# Side-chain edits in a minibinder against a bacterial YcfA family protein

The site considered here, on a bacterial YcfA family protein, consists of strands and loops rich in arginine and lysine. These side chains pose a double chemical problem: their charged tips are costly to remove from water, while their flexible stems offer a shifting surface for packing. The binder is a helical protein of 80 residues. All structures and outcomes below are computed predictions, with no binding measured.

Target sequence: MPPLPVVSGTHCIETLKKLGYVAARTKGSHARLRCLDRKPVTVPLHDVLDRGTLRSILRSIGVSVDEFVRLLKE

Starting binder: GPRELFREVRRILRRLAEDRSLSLREVRRGIERALDLLDGAAIEVAEAGPSAAHLEQEVANLGERIVVLERRARRRAARQ

The binder meets the site through helices 2 and 3. Each trial edits the incumbent, the best design so far, and is compared with it.

## Trial 1: D39E

The D39E variant enters as a severely impaired binder in prediction. On helix 2, binder D39 rests against target R32 and forms salt bridges with target R32 and R34. With glutamate, no reliable complex emerges. Since the charge is unchanged, the likely cause is the extra methylene, which may displace the carboxylate from between the arginines.

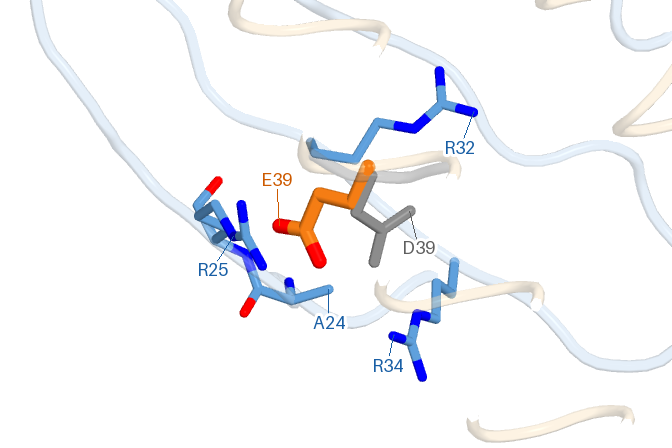
D39E overlaid on the earlier pose, with the old side chain gray, the new one orange, and target A24, R25, R32 and R34 blue. In every panel, a dashed line is a polar contact in that particular model; a bond that most other predictions lack is treated as absent in the text.

## Trial 2: R74L

As a variant of the incumbent, R74L is predicted to bind far more weakly. Binder R74, on helix 3, pairs with target D37, an acid in an otherwise basic site. Leucine cannot form this salt bridge, which may be why the variant has no dependable placement.

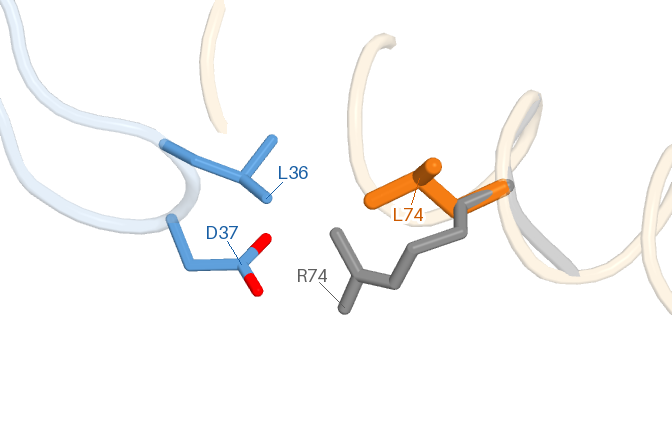
R74L superimposed on the earlier pose beside target L36 and D37.

## Trial 3: I43V

The computed verdict on I43V is improved binding. Binder I43, on helix 2, lies against target K27, H30 and R32, whereas valine keeps only K27. Binder E47 gains packing with target K27, and binder V67 loses it with target D37. The smaller residue may let its neighbours settle differently, although the contacts do not clearly explain the gain. I43V is carried forward.

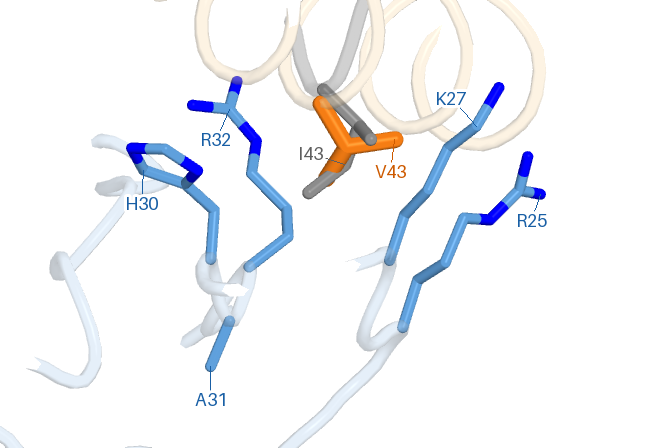
I43V among target R25, K27, H30, A31 and R32.

## Trial 4: Q57P

In a word, the prediction for Q57P is worse. Neither residue at this helix 3 position makes a lasting contact with the target. Proline lacks the amide hydrogen used in helical hydrogen bonding, so the cost probably arises within the binder's fold.

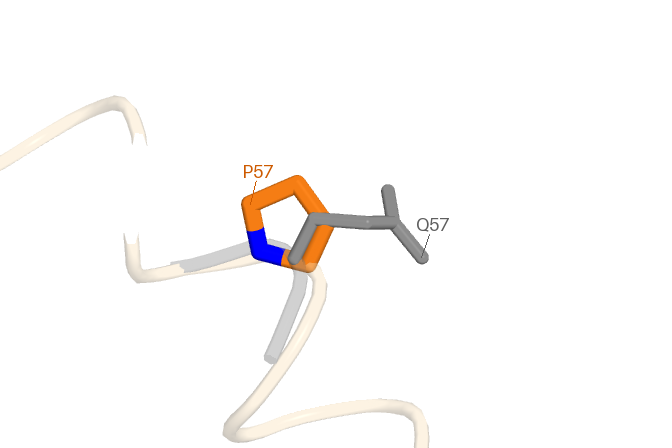
Q57P, with no target residue near enough to draw.

## Trial 5: L38I

The L38I variant is modelled as a greatly impaired binder. Both isomers, on helix 2, only graze target R32, so the contacts leave the loss unexplained. Isoleucine branches closer to the backbone and may disturb the helix or its packing within the binder.

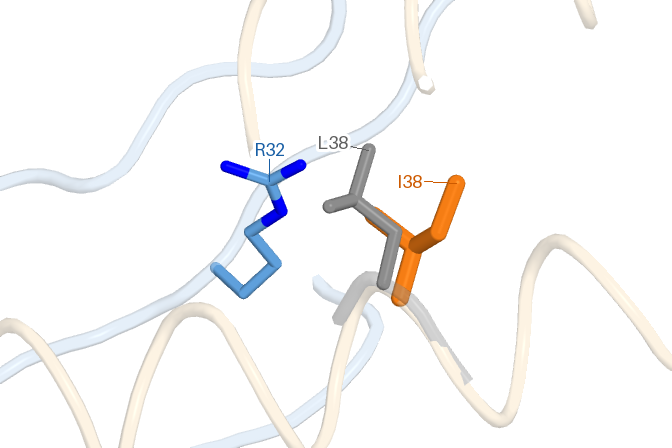
L38I beside target R32.

## Trial 6: E32R

Relative to the incumbent, E32R is expected to be a much weaker binder. Binder E32, on helix 2, forms a salt bridge with target R34, while its replacement finds no stable partner. The reversal plausibly turns attraction into repulsion, and a new contact between binder R74 and target L36 does not compensate.

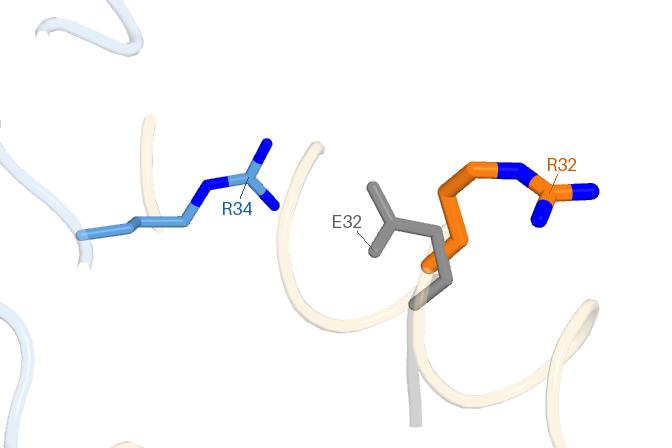
The binder's E32R edit near target R34.

## Trial 7: D36W and A46S

The predicted verdict on D36W with A46S is sharply reduced binding. On helix 2 of this incumbent, D36 brushes target R25 and R34, and A46 sits against target H30. The variant cannot be placed reliably. Either a bulky ring replacing an acid or a hydroxyl added at a close contact could be responsible.

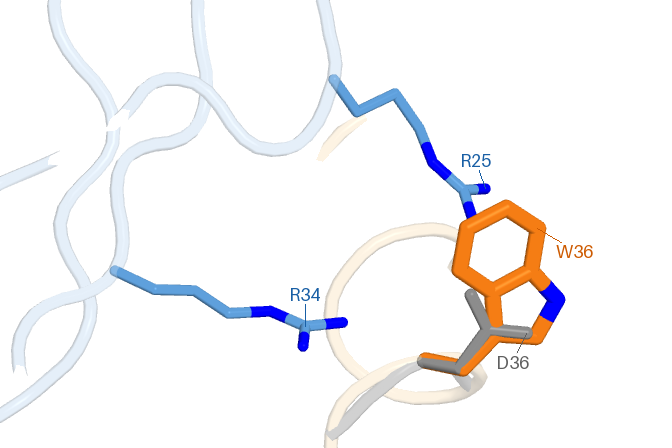
D36W laid onto the earlier pose near target R25 and R34.

## Trial 8: E44D and E70M

Summed up in a word, E44D with E70M is better in prediction. On helix 2, binder E44 scarcely meets target K27, but the shorter aspartate forms a salt bridge with it. On helix 3, binder E70 lies near the like charge of target D37, whereas neutral methionine lightly touches target C35, D37 and R38. Binder D39 also gains packing with target R25, and binder V67 with target R38.

Both added attraction and relieved repulsion may contribute, and the trial cannot separate them. Both edits join the incumbent.

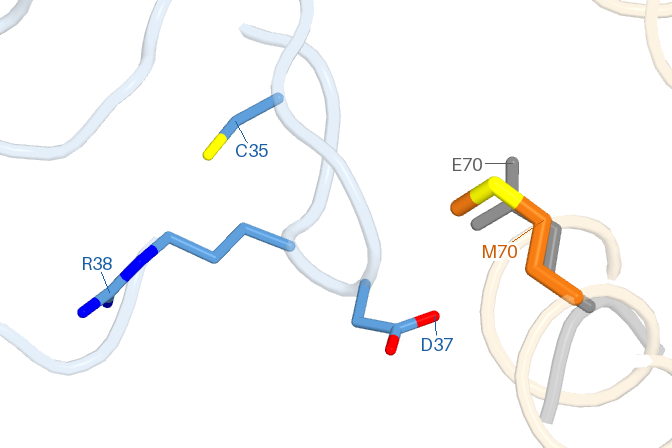
E70M beside target C35, D37 and R38.

## Trial 9: V43E

The V43E variant ranks as a badly impaired binder in the model. Binder V43 now lies against target R25 and K27. Glutamate keeps both contacts and adds a salt bridge to R25, but binder D39 loses its packing with target R25, and binder E47 with target K27 and G28. An extra ion pair apparently cannot repay the disturbance to its neighbours.

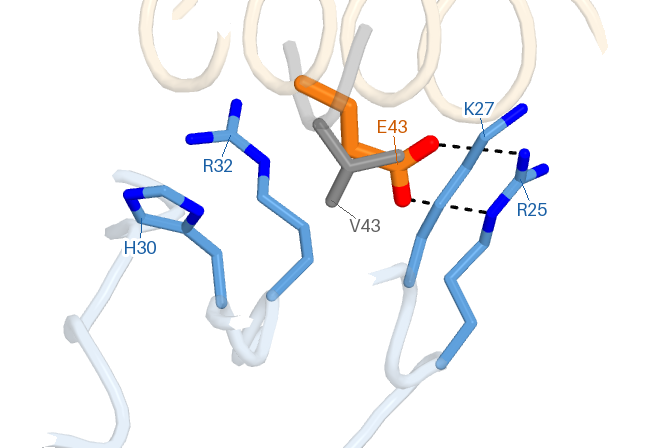
V43E with target R25, K27, H30 and R32.

## Trial 10: V43I

As a variant of the incumbent, V43I is predicted to bind about equally well. Isoleucine adds target T26, H30 and A31 to valine's contacts without evident benefit, and valine stays. The contrast with trial 3 suggests that the preference between them depends on the surrounding binder residues.

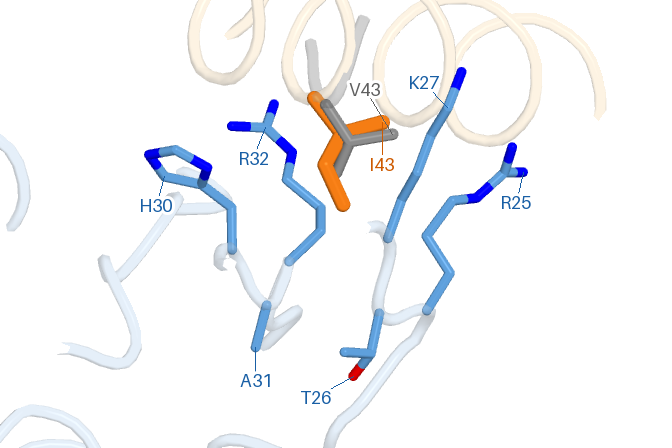
V43I amid target R25, T26, K27, H30, A31 and R32.

## Trial 11: D36R and A42W

For D36R with A42W, the computed verdict is greatly reduced binding. Binder D36 now forms a backbone hydrogen bond with target R25 and a salt bridge with target R34, while binder A42, also on helix 2, rests on target R32. No convincing complex is found for the variant. Repulsion from arginine and crowding by tryptophan are both plausible causes.

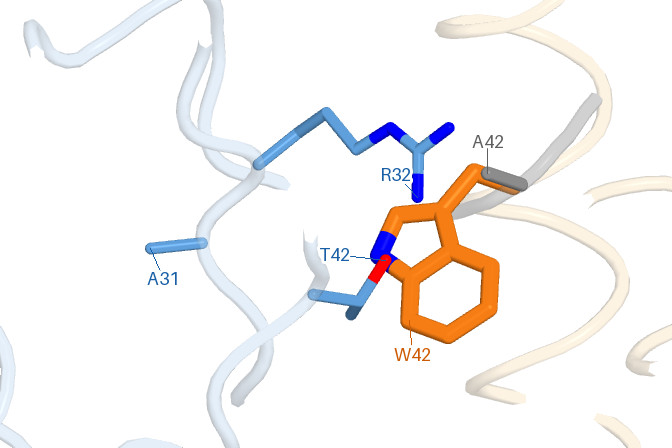
A42W overlaid on the earlier pose with target A31, R32 and T42.

## Trial 12: V43I and A46N

In brief, V43I with A46N is predicted to be far worse. Isoleucine adds a contact with target R32, and asparagine keeps alanine's contact with target H30 while touching and hydrogen bonding to target T42. However, binder D39, E47 and V67 lose packing with target R25, K27 and R38, respectively. Because V43I alone is neutral, A46N or its combination with isoleucine is implicated, perhaps through crowding.

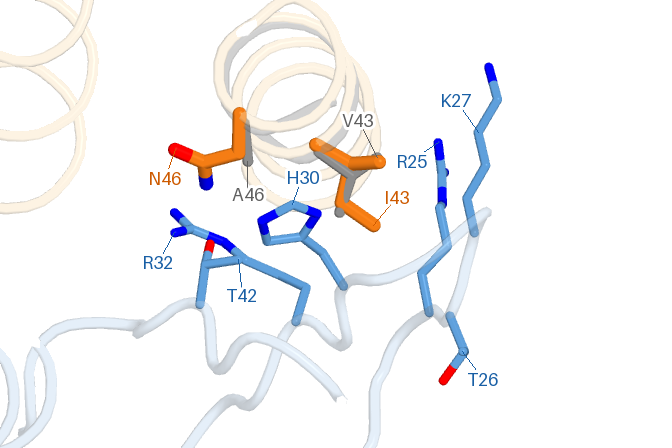
V43I and A46N with target R25, T26, K27, H30, R32 and T42.

## Trial 13: L35Q and R74H

The variant carrying L35Q and R74H is modelled as an impaired binder. On helix 2, glutamine preserves leucine's packing with target R34, but on helix 3 histidine loses arginine's packing and salt bridge with target D37. Binder D39 and V67 also lose contact with target R25 and R38, respectively. The missing bridge echoes trial 2, though L35Q may share the blame.

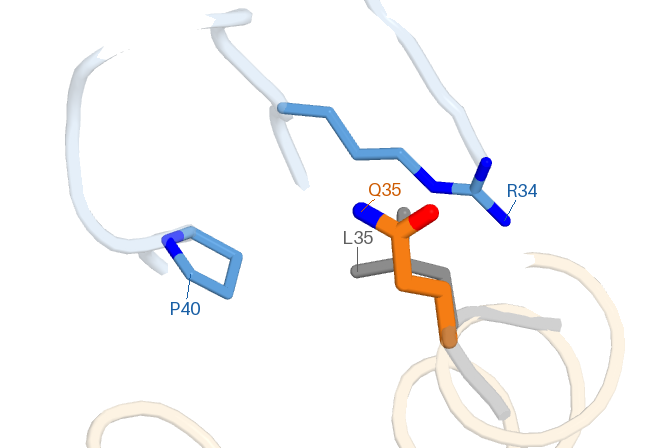
L35Q near target R34 and P40.

## Trial 14: A46D

Against the incumbent, A46D is expected to bind much more weakly. The methyl group of binder A46 fits against target H30, and with aspartate the binder's position becomes uncertain. This spot seems to tolerate larger polar groups poorly, even when their charge complements the site overall.

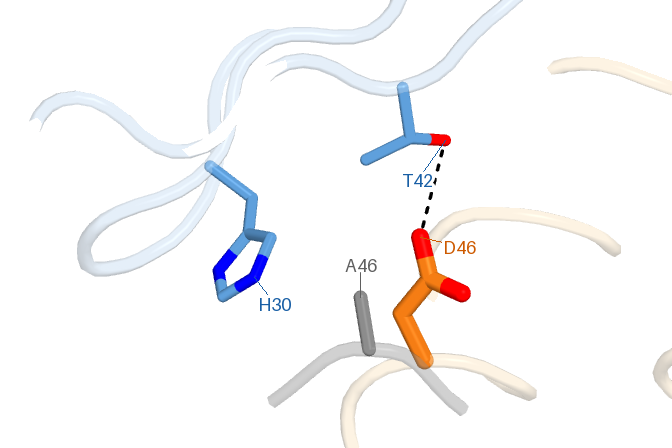
A46D superimposed on the earlier pose beside target H30 and T42.

## Trial 15: V43L

The verdict on V43L is improved predicted binding. Leucine keeps valine's contacts with target R25 and K27 and extends to target H30, A31 and R32, although binder D39 loses its packing with target R25. Isoleucine also reaches widely without a gain, so leucine's shape, branching farther from the backbone, probably matters more than its size. V43L is carried forward.

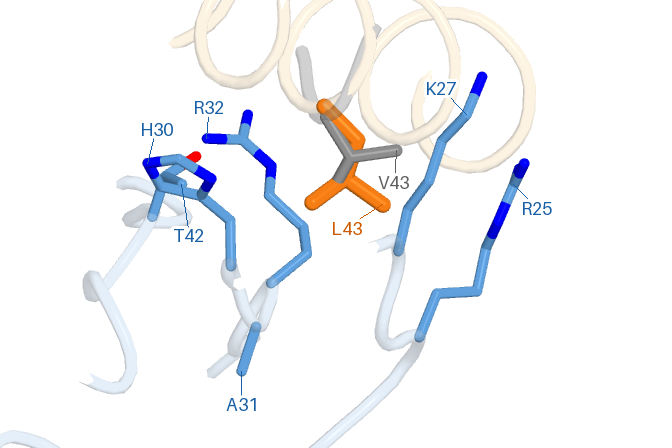
V43L among target R25, K27, H30, A31, R32 and T42.

## Trial 16: D39Y and D44W

Put briefly, the prediction for D39Y with D44W is far worse. Binder D39 pairs with target R32 and R34, and binder D44 with target K27. The aromatic variant yields no trustworthy arrangement, presumably through lost charge and added bulk, with each edit's share unknown.

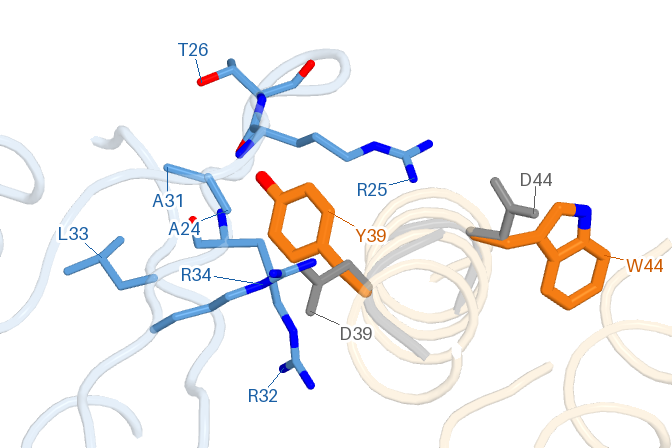
D39Y and D44W laid onto the earlier pose, with target residues including R25, R32 and R34.

## Trial 17: E47Y

The E47Y variant is computed to be an impaired binder. On helix 2, binder E47 lies along target K27 and G28 and hydrogen bonds to target H30 and the backbone of target S29. Tyrosine retains the packing but neither bond, suggesting that the carboxylate's polar contacts matter at this loop.

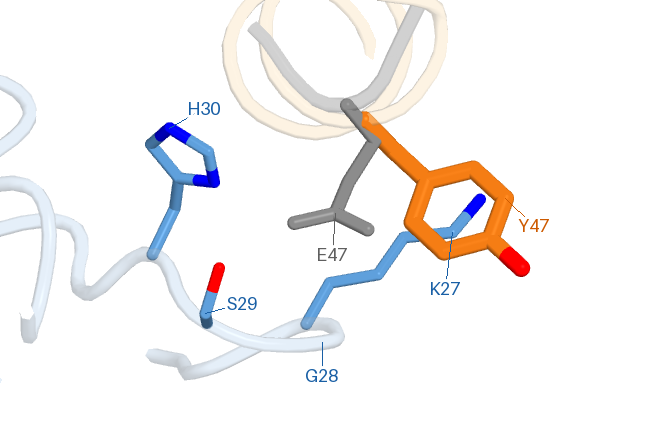
E47Y beside target K27, G28, S29 and H30.

## Trial 18: A42K and R74P

As a variant of the incumbent, A42K with R74P is predicted to be a far weaker binder. Binder A42 ordinarily rests against target R32, and binder R74 pairs with target D37; the variant has no well-defined placement. Lysine may crowd and repel the target arginine, while proline removes a charge and may distort helix 3.

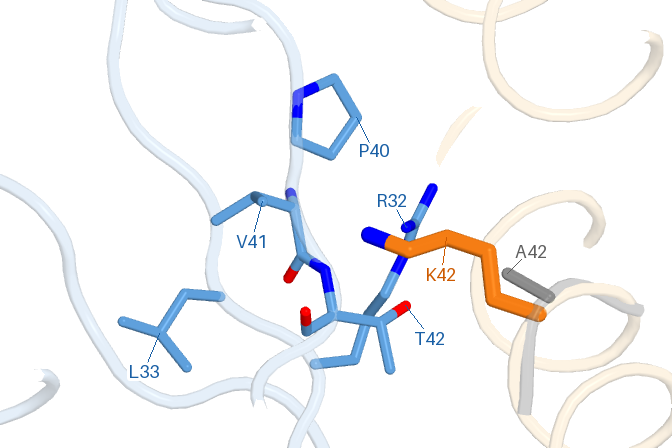
A42K overlaid on the earlier pose with target R32, L33, P40, V41 and T42.

## The design carrying I43L, E44D and E70M

The best design overall comes from trial 15. It is predicted to bind far better than the start, and its interface is modelled with confidence.

Final sequence: GPRELFREVRRILRRLAEDRSLSLREVRRGIERALDLLDGAALDVAEAGPSAAHLEQEVANLGERIVVLMRRARRRAARQ

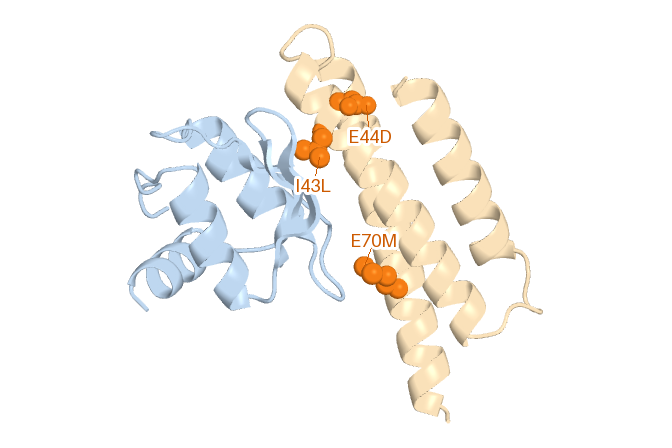
The final complex, with the target pale blue, the binder pale orange, and side chains that differ from the start as orange spheres.

## What the target wants from a binder

The predictions favor precisely placed acids along binder helix 2: E32 and D36 facing target R34, D39 bridging target R32 and R34, D44 meeting target K27, and E47 bonding to target S29 and H30. Length matters alongside charge, most clearly for aspartate at binder position 39.

Between these acids, the favored side chains are nonpolar. Leucine is the best of those tried at binder position 43, binder L35 lies against target R34, and the small binder residues A42 and A46 meet target R32 and H30. On helix 3, the predictions favor binder R74 opposite target D37, with neutral methionine nearby at binder position 70. The evidence for binder positions 35, 36, 42, 44 and 70 comes only from paired edits and is less certain.

Within the binder, the predictions disfavor replacing interface acids with basic or aromatic residues, adding acids at 43 or 46, enlarging the interface alanines, and removing R74. They also caution against edits such as L38I and Q57P, which make little or no target contact but may disturb the helices that hold the interface in place.